Nanobody variants against a Pseudoalteromonas hydroxylase-domain protein

The target is an aspartyl/asparaginy/proline hydroxylase domain-containing protein from Pseudoalteromonas.

Target sequence, possibly a single domain: MCYFDGKIRQLTTVPDSIFEPLYKKVQLSSTKWDSINSAKPNNFQCFHSTEHIVFQFPKNLDNHLESYYTHQWENWKMTIQPLIDHVIKVYNYHNGRTARIMLAKLLPHSHIDLHIDQHVSADIPHKIHIPIITNKEVLFIEEDKGFHLSPKIAYEVNNKIMHGVINKSDQARIHLIFDFFDSP

Starting nanobody, numbered sequentially rather than by an antibody scheme: QVQLVESGGGLVQAGGSLRLSCAASGSIFRIYDMGWYRQAPGKQRELVAVIDTDGETYYADSVEGRSTISSDNAKNTVYLQLSSLKPEDTAVYYCNAEKAILRSGDADFHYWGQGTQVTVSS

In silico complex, binder last:
């Protein structure tokens, strides 16, 4: 078994020297998020609760073994790759690879409904969260329990059971999320 | 459902030039960043060039100074001009459409064409 059967597992802490460059870059990116929004029809809050900047994505959602890096990755890899390299050491895999890398924003007063991830590319990899910007009014829900995930800590979350997220705060929550597996 | 169709590939001698075209089935350039990727046998698919929704262009280091990406919004077509071609540029070239921001409720992050072969002989 290459994944745990619990709800949420703390993996490791992230040193400030690795965390702070990404934190600062995320804070500076807020105008880019706003600029992209103006290119679409009027956003009503009832139409979406999350926004993602995608750096790596499966070519086909049925196959976690084949992915590609988006053009956004070139701008962000110098700040993101060190965090990934630090965190994945806890797995001690011979041929560890990522299948998906993204920044995920959950809007203020928003939620992600309880669900189980359905596609193959989400089933096999470990799903890892590193909170970048968050607060105590943000709860990650696994079945019937809520957890607050703290900044500068990497967590493995179980996306194979019913899970969701609630943000009751006036602030957006931003996590770095990546999917990680041992390649055959 | 968006369809992307590449054309303009073929056999060319080293030092030559090619212009690849990608016709999109709809008016999508305000929503999607348009790009070209390539994949040689046994290698990962890699970025070549992108033109974003604001018209800003980005190039991989391997083609910087030897490539130009452009769009014709009236024709829903994106072009990649390659010059000073080398044998290592031999690959299948894919047109791609990607969202800069993926939102909840969005059905698709990306679309891919079927690819066009470029072969550079020495």
């Amino acid at each position: 078994m290459c994944y745990f059967d619990g709800k949420i597992r703390q993996l490791t802490t992230v040193p400030d020297s690795i965390f702070e460059p990404l934190y600062k870059k995320v804070q500076l990116s807020s105008t880019k998020w706003d600029s992209i929004n103006s290119a679409k029809p009027n956003n009503f809050q009832c139409f979406h609760s999350t926004e993602h900047i995608v750096f790596q994505f499966p070519k086909n959602l049925d196959n976690h073994l084949e992915s590609y890096y988006t053009h956004q990755w070139e701008n962000w890899k110098m700040t993101i790759q060190p965090l990934i390299d630090h965190v994945i050491k806890v797995y001690n895999y011979h041929n560890g690879r990522t299948a998906r890398i993204m920044l995920a924003k959950l809007l203020p007063h928003s939620h992600i409904d309880l669900h189980i991830d359905q596609h193959v590319s989400a089933d096999i990899p470990h799903k890892i969260h590193i909170p970048i910007i968050t607060n105590k009014e943000v709860l990650f829900i696994e079945e019937d329990k809520g957890f607050h995930l703290s900044p500068k800590i990497a967590y493995e979350v179980n996306n194979k059971i019913m899970h969701g997220v609630i943000n009751k705060s006036d602030q957006a929550r931003i996590h770095l999320i990546f999917d990680f597996f041992d390649s055959p | 459902q968006v369809q992307l169709v590449e054309s303009g590939g073929g056999l060319v001698q080293a030092g030559g030039s090619l212009r690849l075209s990608c016709a999109a089935s709809g008016s999508i350039f305000r929503i999607y960043d348009m790009g070209w990727y390539r994949q040689a046998p046994g290698k990962q698919r890699e970025l070549v060039a992108v033109i974003d929704t604001d018209g800003e262009t980005y190039y991989a280091d391997s083609v910087e100074g030897r490539s130009t990406i452009s769009s014709d919004n009236a024709k829903n077509t994106v072009y990649l001009q390659l010059s000073s071609l080398k044998p290592e540029d031999t690959a299948v070239y894919y047109c791609n459409a990607e969202k800069a921001i993926l939102r909840s409720g969005d059905a698709d992050f990306h679309y891919w064409g079927q690819g066009t072969q470029v072969t550079v002989s020495s």

All structures and outcomes here are computed predictions, not measurements.

1. With L to I at position 102 and R to H at position 103, both in CDR3, the binder is predicted to underperform the reference, here the starting design. I102 keeps the backbone pairing with target H52 and adds packing on target V54. H103 only packs on target E51, whereas R103 formed a salt bridge with it and also reached target N37 and H48. The lost charge pair is a plausible cause, though the mutations are not separated.

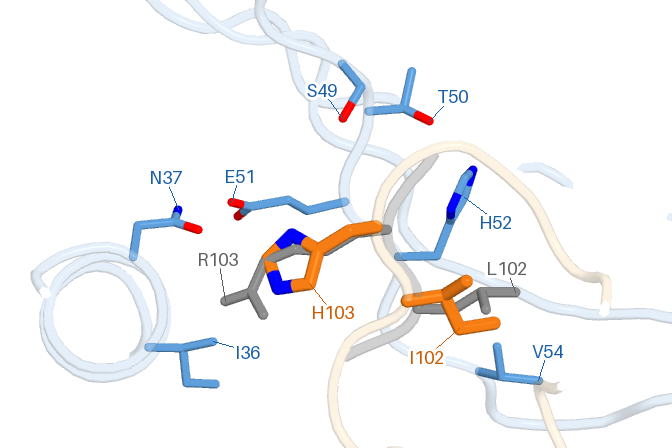
L102I and R103H near target E51, H52 and V54, with old side chains gray, new ones orange and target residues blue. Each close-up shows one of several predicted models, with close polar atoms joined by dashes; only those that persist from model to model count as bonds in the text.

2. Predicted affinity after H to V at position 110, in CDR3, stands above that of the reference. H110 lay against target F57, K59 and Y68 and hydrogen-bonded to Y68, while V110 touches only F57. Binder Y37, Y58 and N96 gain contacts with target H71 as binder D33 loses its bond there. A compact hydrophobic side chain may suit F57 and let the binder settle around H71. This variant becomes the reference.

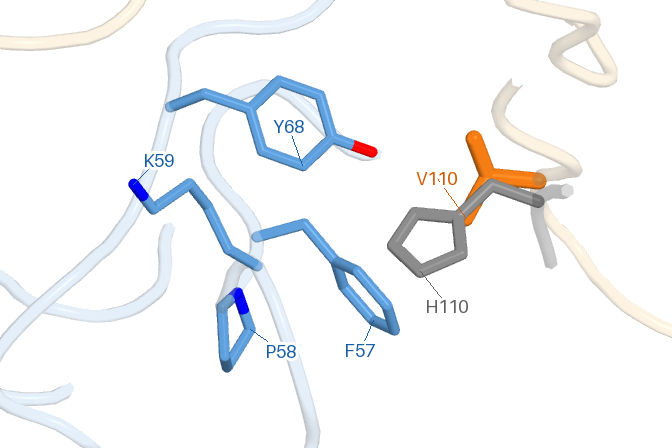
H110V beside target F57, K59 and Y68.

3. Owing to F to N at position 109, the modelled complex weakens sharply. The CDR3 ring covered target V54, F57 and T70, and without it no reliable binding mode emerges. A small polar amide is probably a poor cover for this largely hydrophobic patch.

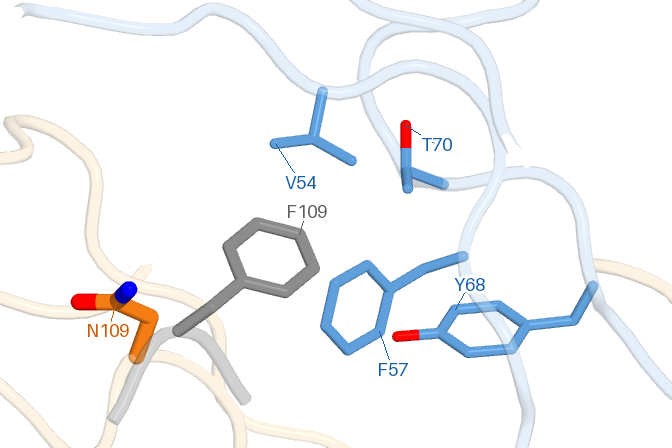
F109N laid onto the reference pose, near target V54, F57 and T70.

4. The variant with R to D at position 103 is dropped, as it is predicted to bind far worse. R103 packed on target H48 and paired with target E51, but the aspartate variant cannot be placed with confidence. Putting a negative charge near E51 likely turns attraction into repulsion.

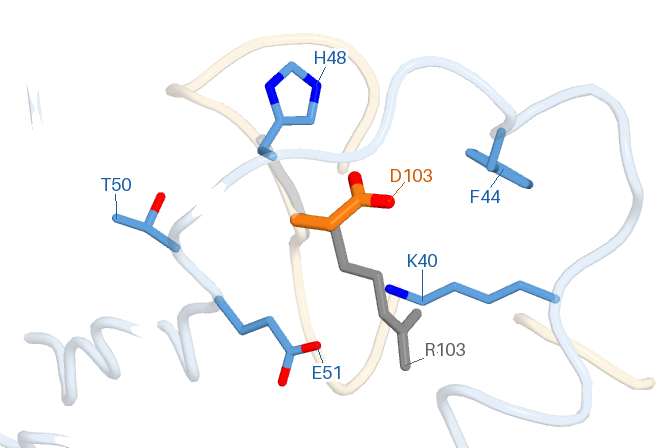
R103D near target K40, H48 and E51.

5. With S to T at position 104 and F to Y at position 109, the binder is expected to fall far short of the reference. S104 in CDR3 hydrogen-bonded to the backbone of target S49 and T50, and F109 filled the hydrophobic patch. The variant's pose is uncertain. Either the extra methyl or the extra hydroxyl could crowd a close fit.

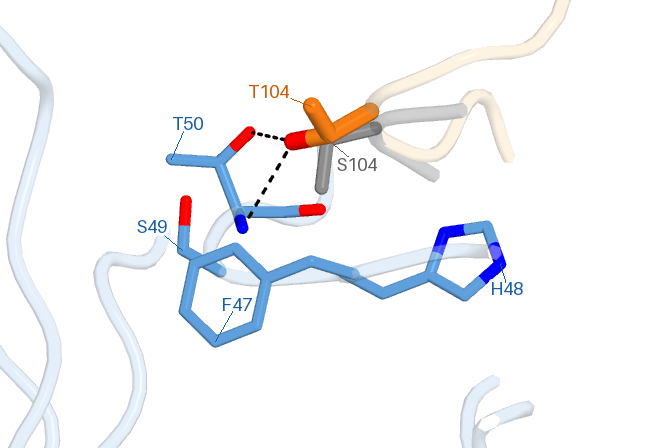
S104T beside target S49 and T50.

6. Computed affinity after E to F at position 98 and A to V at position 100 stands far below that of the reference. In CDR3, E98 packed on target T70 and H71 and bonded to the H71 backbone, while A100 only grazed target H52, I53 and Q72. No dependable pose remains. Phenylalanine cannot supply that bond, and valine may need too much room, but their effects are not separable.

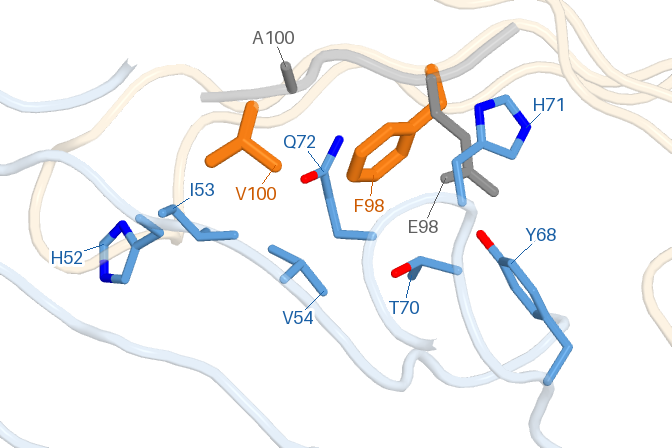
E98F and A100V laid onto the reference pose, near target H52, T70 and H71.

7. Owing to N to H at position 96 and V to L at position 110, the predicted complex weakens greatly. N96, at the base of CDR3, hydrogen-bonded to target H71, and V110 rested on target F57. The variant finds no convincing placement. Both replacements are larger, so crowding at either site is possible.

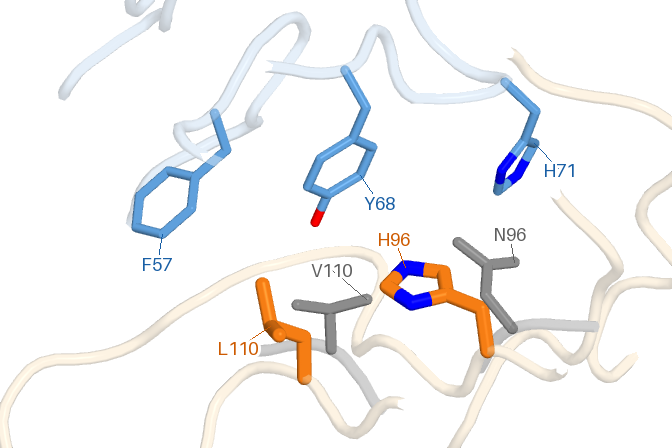
N96H and V110L near target F57, Y68 and H71.

8. The variant with R to S at position 30 and D to A at position 108 is a keeper, predicted to bind better. Neither position, in CDR1 and CDR3 respectively, holds a steady contact with the target before or after, so contacts do not explain the gain. An effect on loop shape is conceivable. Both mutations join V110 in the new reference.

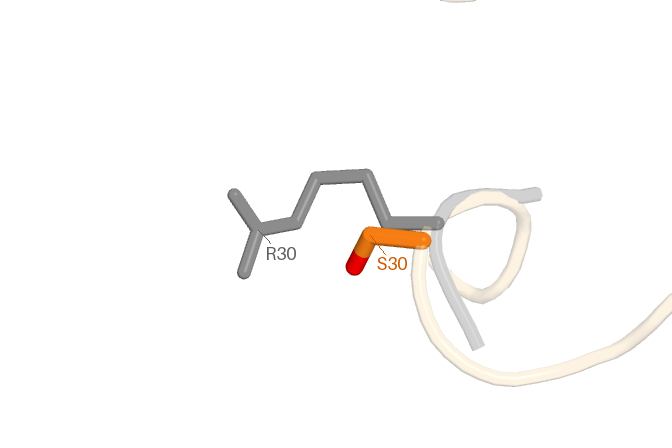
R30S, with no target residue close enough to draw.

9. With A to I at position 107, the binder is predicted to trail the reference by a wide margin. Neither side chain makes lasting contact with the target. Elsewhere in CDR3, I101 gains packing on target I53 and R103 loses packing on target E51. The branched residue may disturb the loop, though these small changes hardly explain so large a loss.

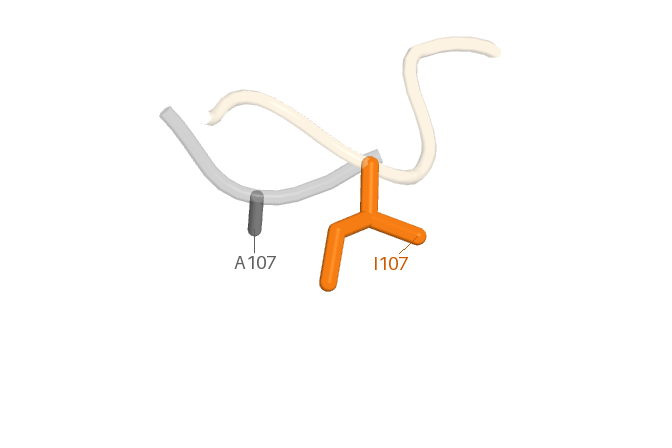
A107I, with no target residue within drawing range.

10. Expected affinity after A to I at position 100 and I to F at position 101 lies well below that of the reference. Binder A100 sat at the edge of target H52, I53 and Q72, and binder I101 packed on target K32, W33 and E51. The variant has no trustworthy pose. These adjacent CDR3 sites may not accept so much added bulk, though either could be responsible.

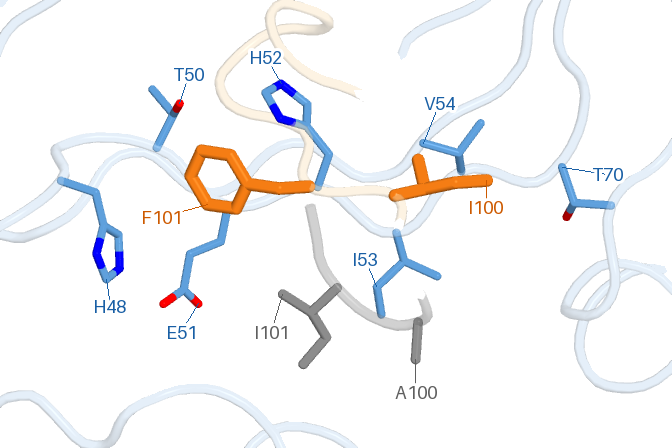
A100I and I101F laid onto the reference pose, near target E51, H52 and I53.

11. Owing to F to G at position 109, the modelled complex becomes much weaker. Glycine gives up the packing on target V54, F57 and T70, and neighboring V110 also leaves F57. A new salt bridge from binder D54 to target K32 and packing of binder R103 on target N37 do not compensate. As with asparagine, the missing ring is the likely cause.

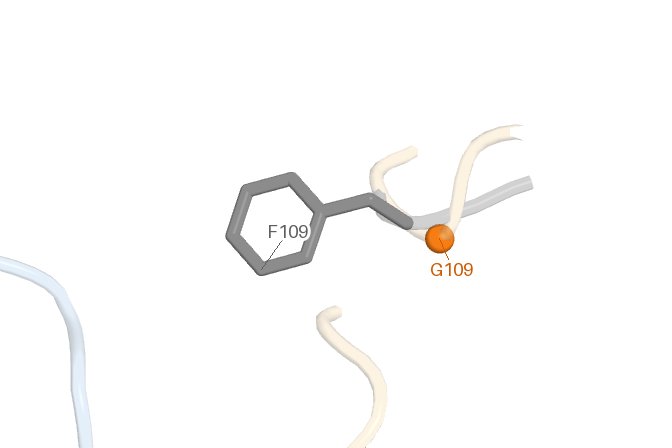
F109G with the earlier binder laid onto the new pose and no target residue near enough to draw.

12. The variant with E to R at position 98 is set aside, with far worse predicted binding. In the reference, E98 hydrogen-bonds to target Y68 and the H71 backbone while packing on T70 and H71. Arginine leaves the pose unresolved. It is longer and donates rather than accepts hydrogen bonds, which suggests this site needs a compact acceptor.

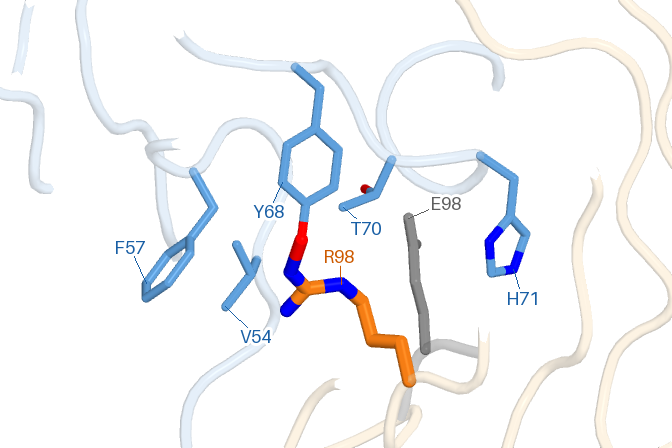
E98R near target Y68, T70 and H71.

13. With R to S at position 103, the binder appears in the model to underperform the reference. Serine only brushes target T50 and E51, losing the salt bridge and the packing on target H48. This isolated change supports a role for arginine's reach and charge, with a milder penalty than charge reversal brought.

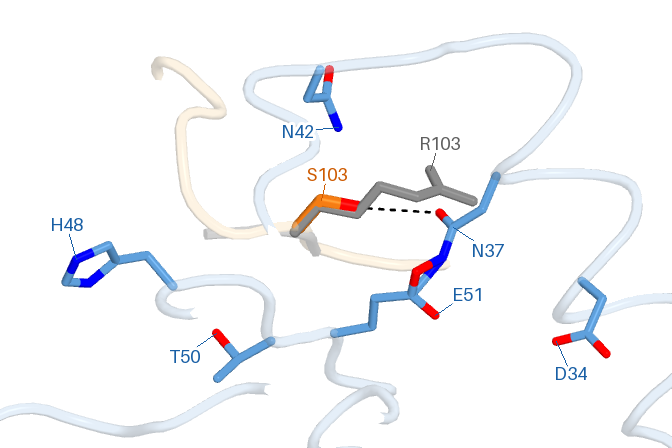
R103S near target H48, T50 and E51.

14. Predicted affinity after V to Y at position 50 and V to Y at position 110 falls far below that of the reference. Binder Y50, in CDR2, still packs on target H71. Y110 keeps target F57, adds Y68 and bonds to the backbone of P58 and K59. However, binder Y37 and N96 lose contacts with H71 as binder D33 regains its bond, largely reversing the rearrangement seen with V110. Either ring may unseat the binder.

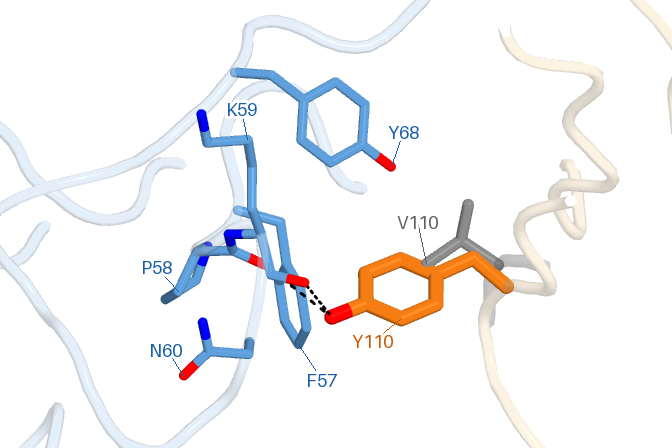
V110Y beside target F57, P58, K59 and Y68.

15. Owing to N to F at position 96, the computed complex weakens severely. Packing replaces the hydrogen bond to target H71, and the pose shifts. Framework Y37 loses its packing on target Y68 and its bond to the H71 backbone, while binder D33 and A100 engage target H71 and Q72. The ring seems to displace a better polar arrangement.

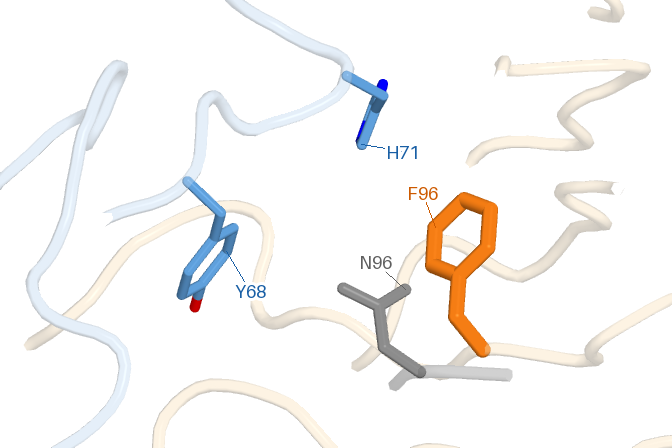
N96F beside target Y68 and H71.

16. The variant with R to L at position 103 is discarded, being predicted to bind much worse. The arginine's contacts with target H48 and E51 give way to an uncertain pose. Leucine offers bulk without a partner for the E51 charge, and may fit this polar site less well than serine does.

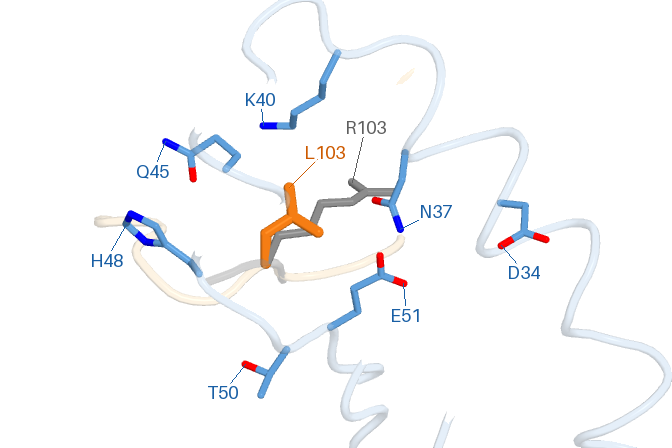
R103L near target H48, T50 and E51.

17. With D to S at position 33 and G to S at position 35, both in CDR1, the binder is expected to lag far behind the reference. Old and new residues alike only skim target H71. Yet binder Y37 and E98 lose their bonds to the H71 backbone, while binder I101 gains packing on target I36 and I53. The harm may be indirect, through the seating of H71, and cannot be assigned to either mutation.

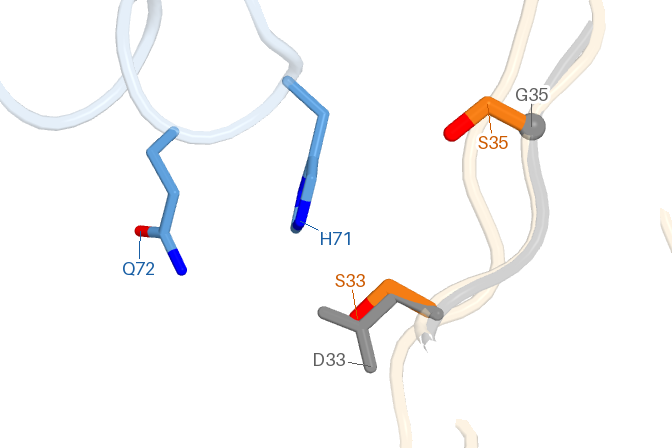
D33S and G35S near target H71 and Q72.

18. Modelled affinity after N to E at position 96 and S to G at position 104 stands far below that of the reference. E96 loses the bond to target H71 and makes only glancing contact with target Y68. G104 keeps the backbone pairing with target T50 but lacks serine's side-chain bonds, and binder V110 leaves target F57. Any of these losses could contribute.

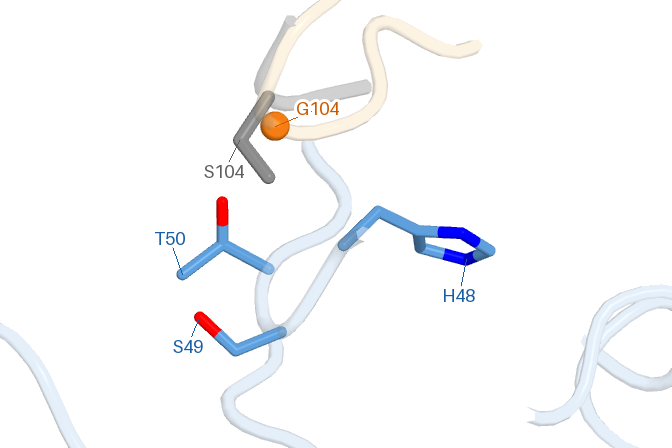
S104G beside target S49 and T50.

The best design overall is variant 8, carrying H to V at position 110, R to S at position 30 and D to A at position 108. It is predicted to bind far better than the start, with a confidently modelled interface.

Final sequence: QVQLVESGGGLVQAGGSLRLSCAASGSIFSIYDMGWYRQAPGKQRELVAVIDTDGETYYADSVEGRSTISSDNAKNTVYLQLSSLKPEDTAVYYCNAEKAILRSGDAAFVYWGQGTQVTVSS

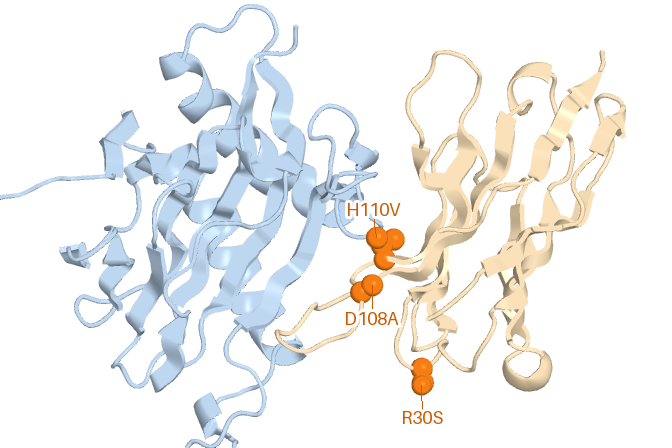
The final complex, with the target pale blue, the binder pale orange and side chains that differ from the start as orange spheres.

The predictions favor a CDR3 that combines polar anchoring with hydrophobic cover. Binder L102 and S104 pair with the backbone of target H52 and T50, I101 packs on target K32, W33 and E51, and position 103 does best with a long, positive arginine facing E51. Target V54, F57 and T70 favor phenylalanine at binder position 109, with a compact valine at 110. Around target Y68 and H71, the models prefer hydrogen bonds from binder N96, E98 and Y37, supported by packing from L47, V50 and W112.

They disfavor removing the ring at 109, neutralizing or reversing the charge at 103, and placing large side chains at 96 or 98. Added bulk at 50, 100, 101 and 110 is also suspect, though tested only in paired mutations. Positions without steady target contact, such as 107, still need care, and extra contacts alone do not promise better predicted binding.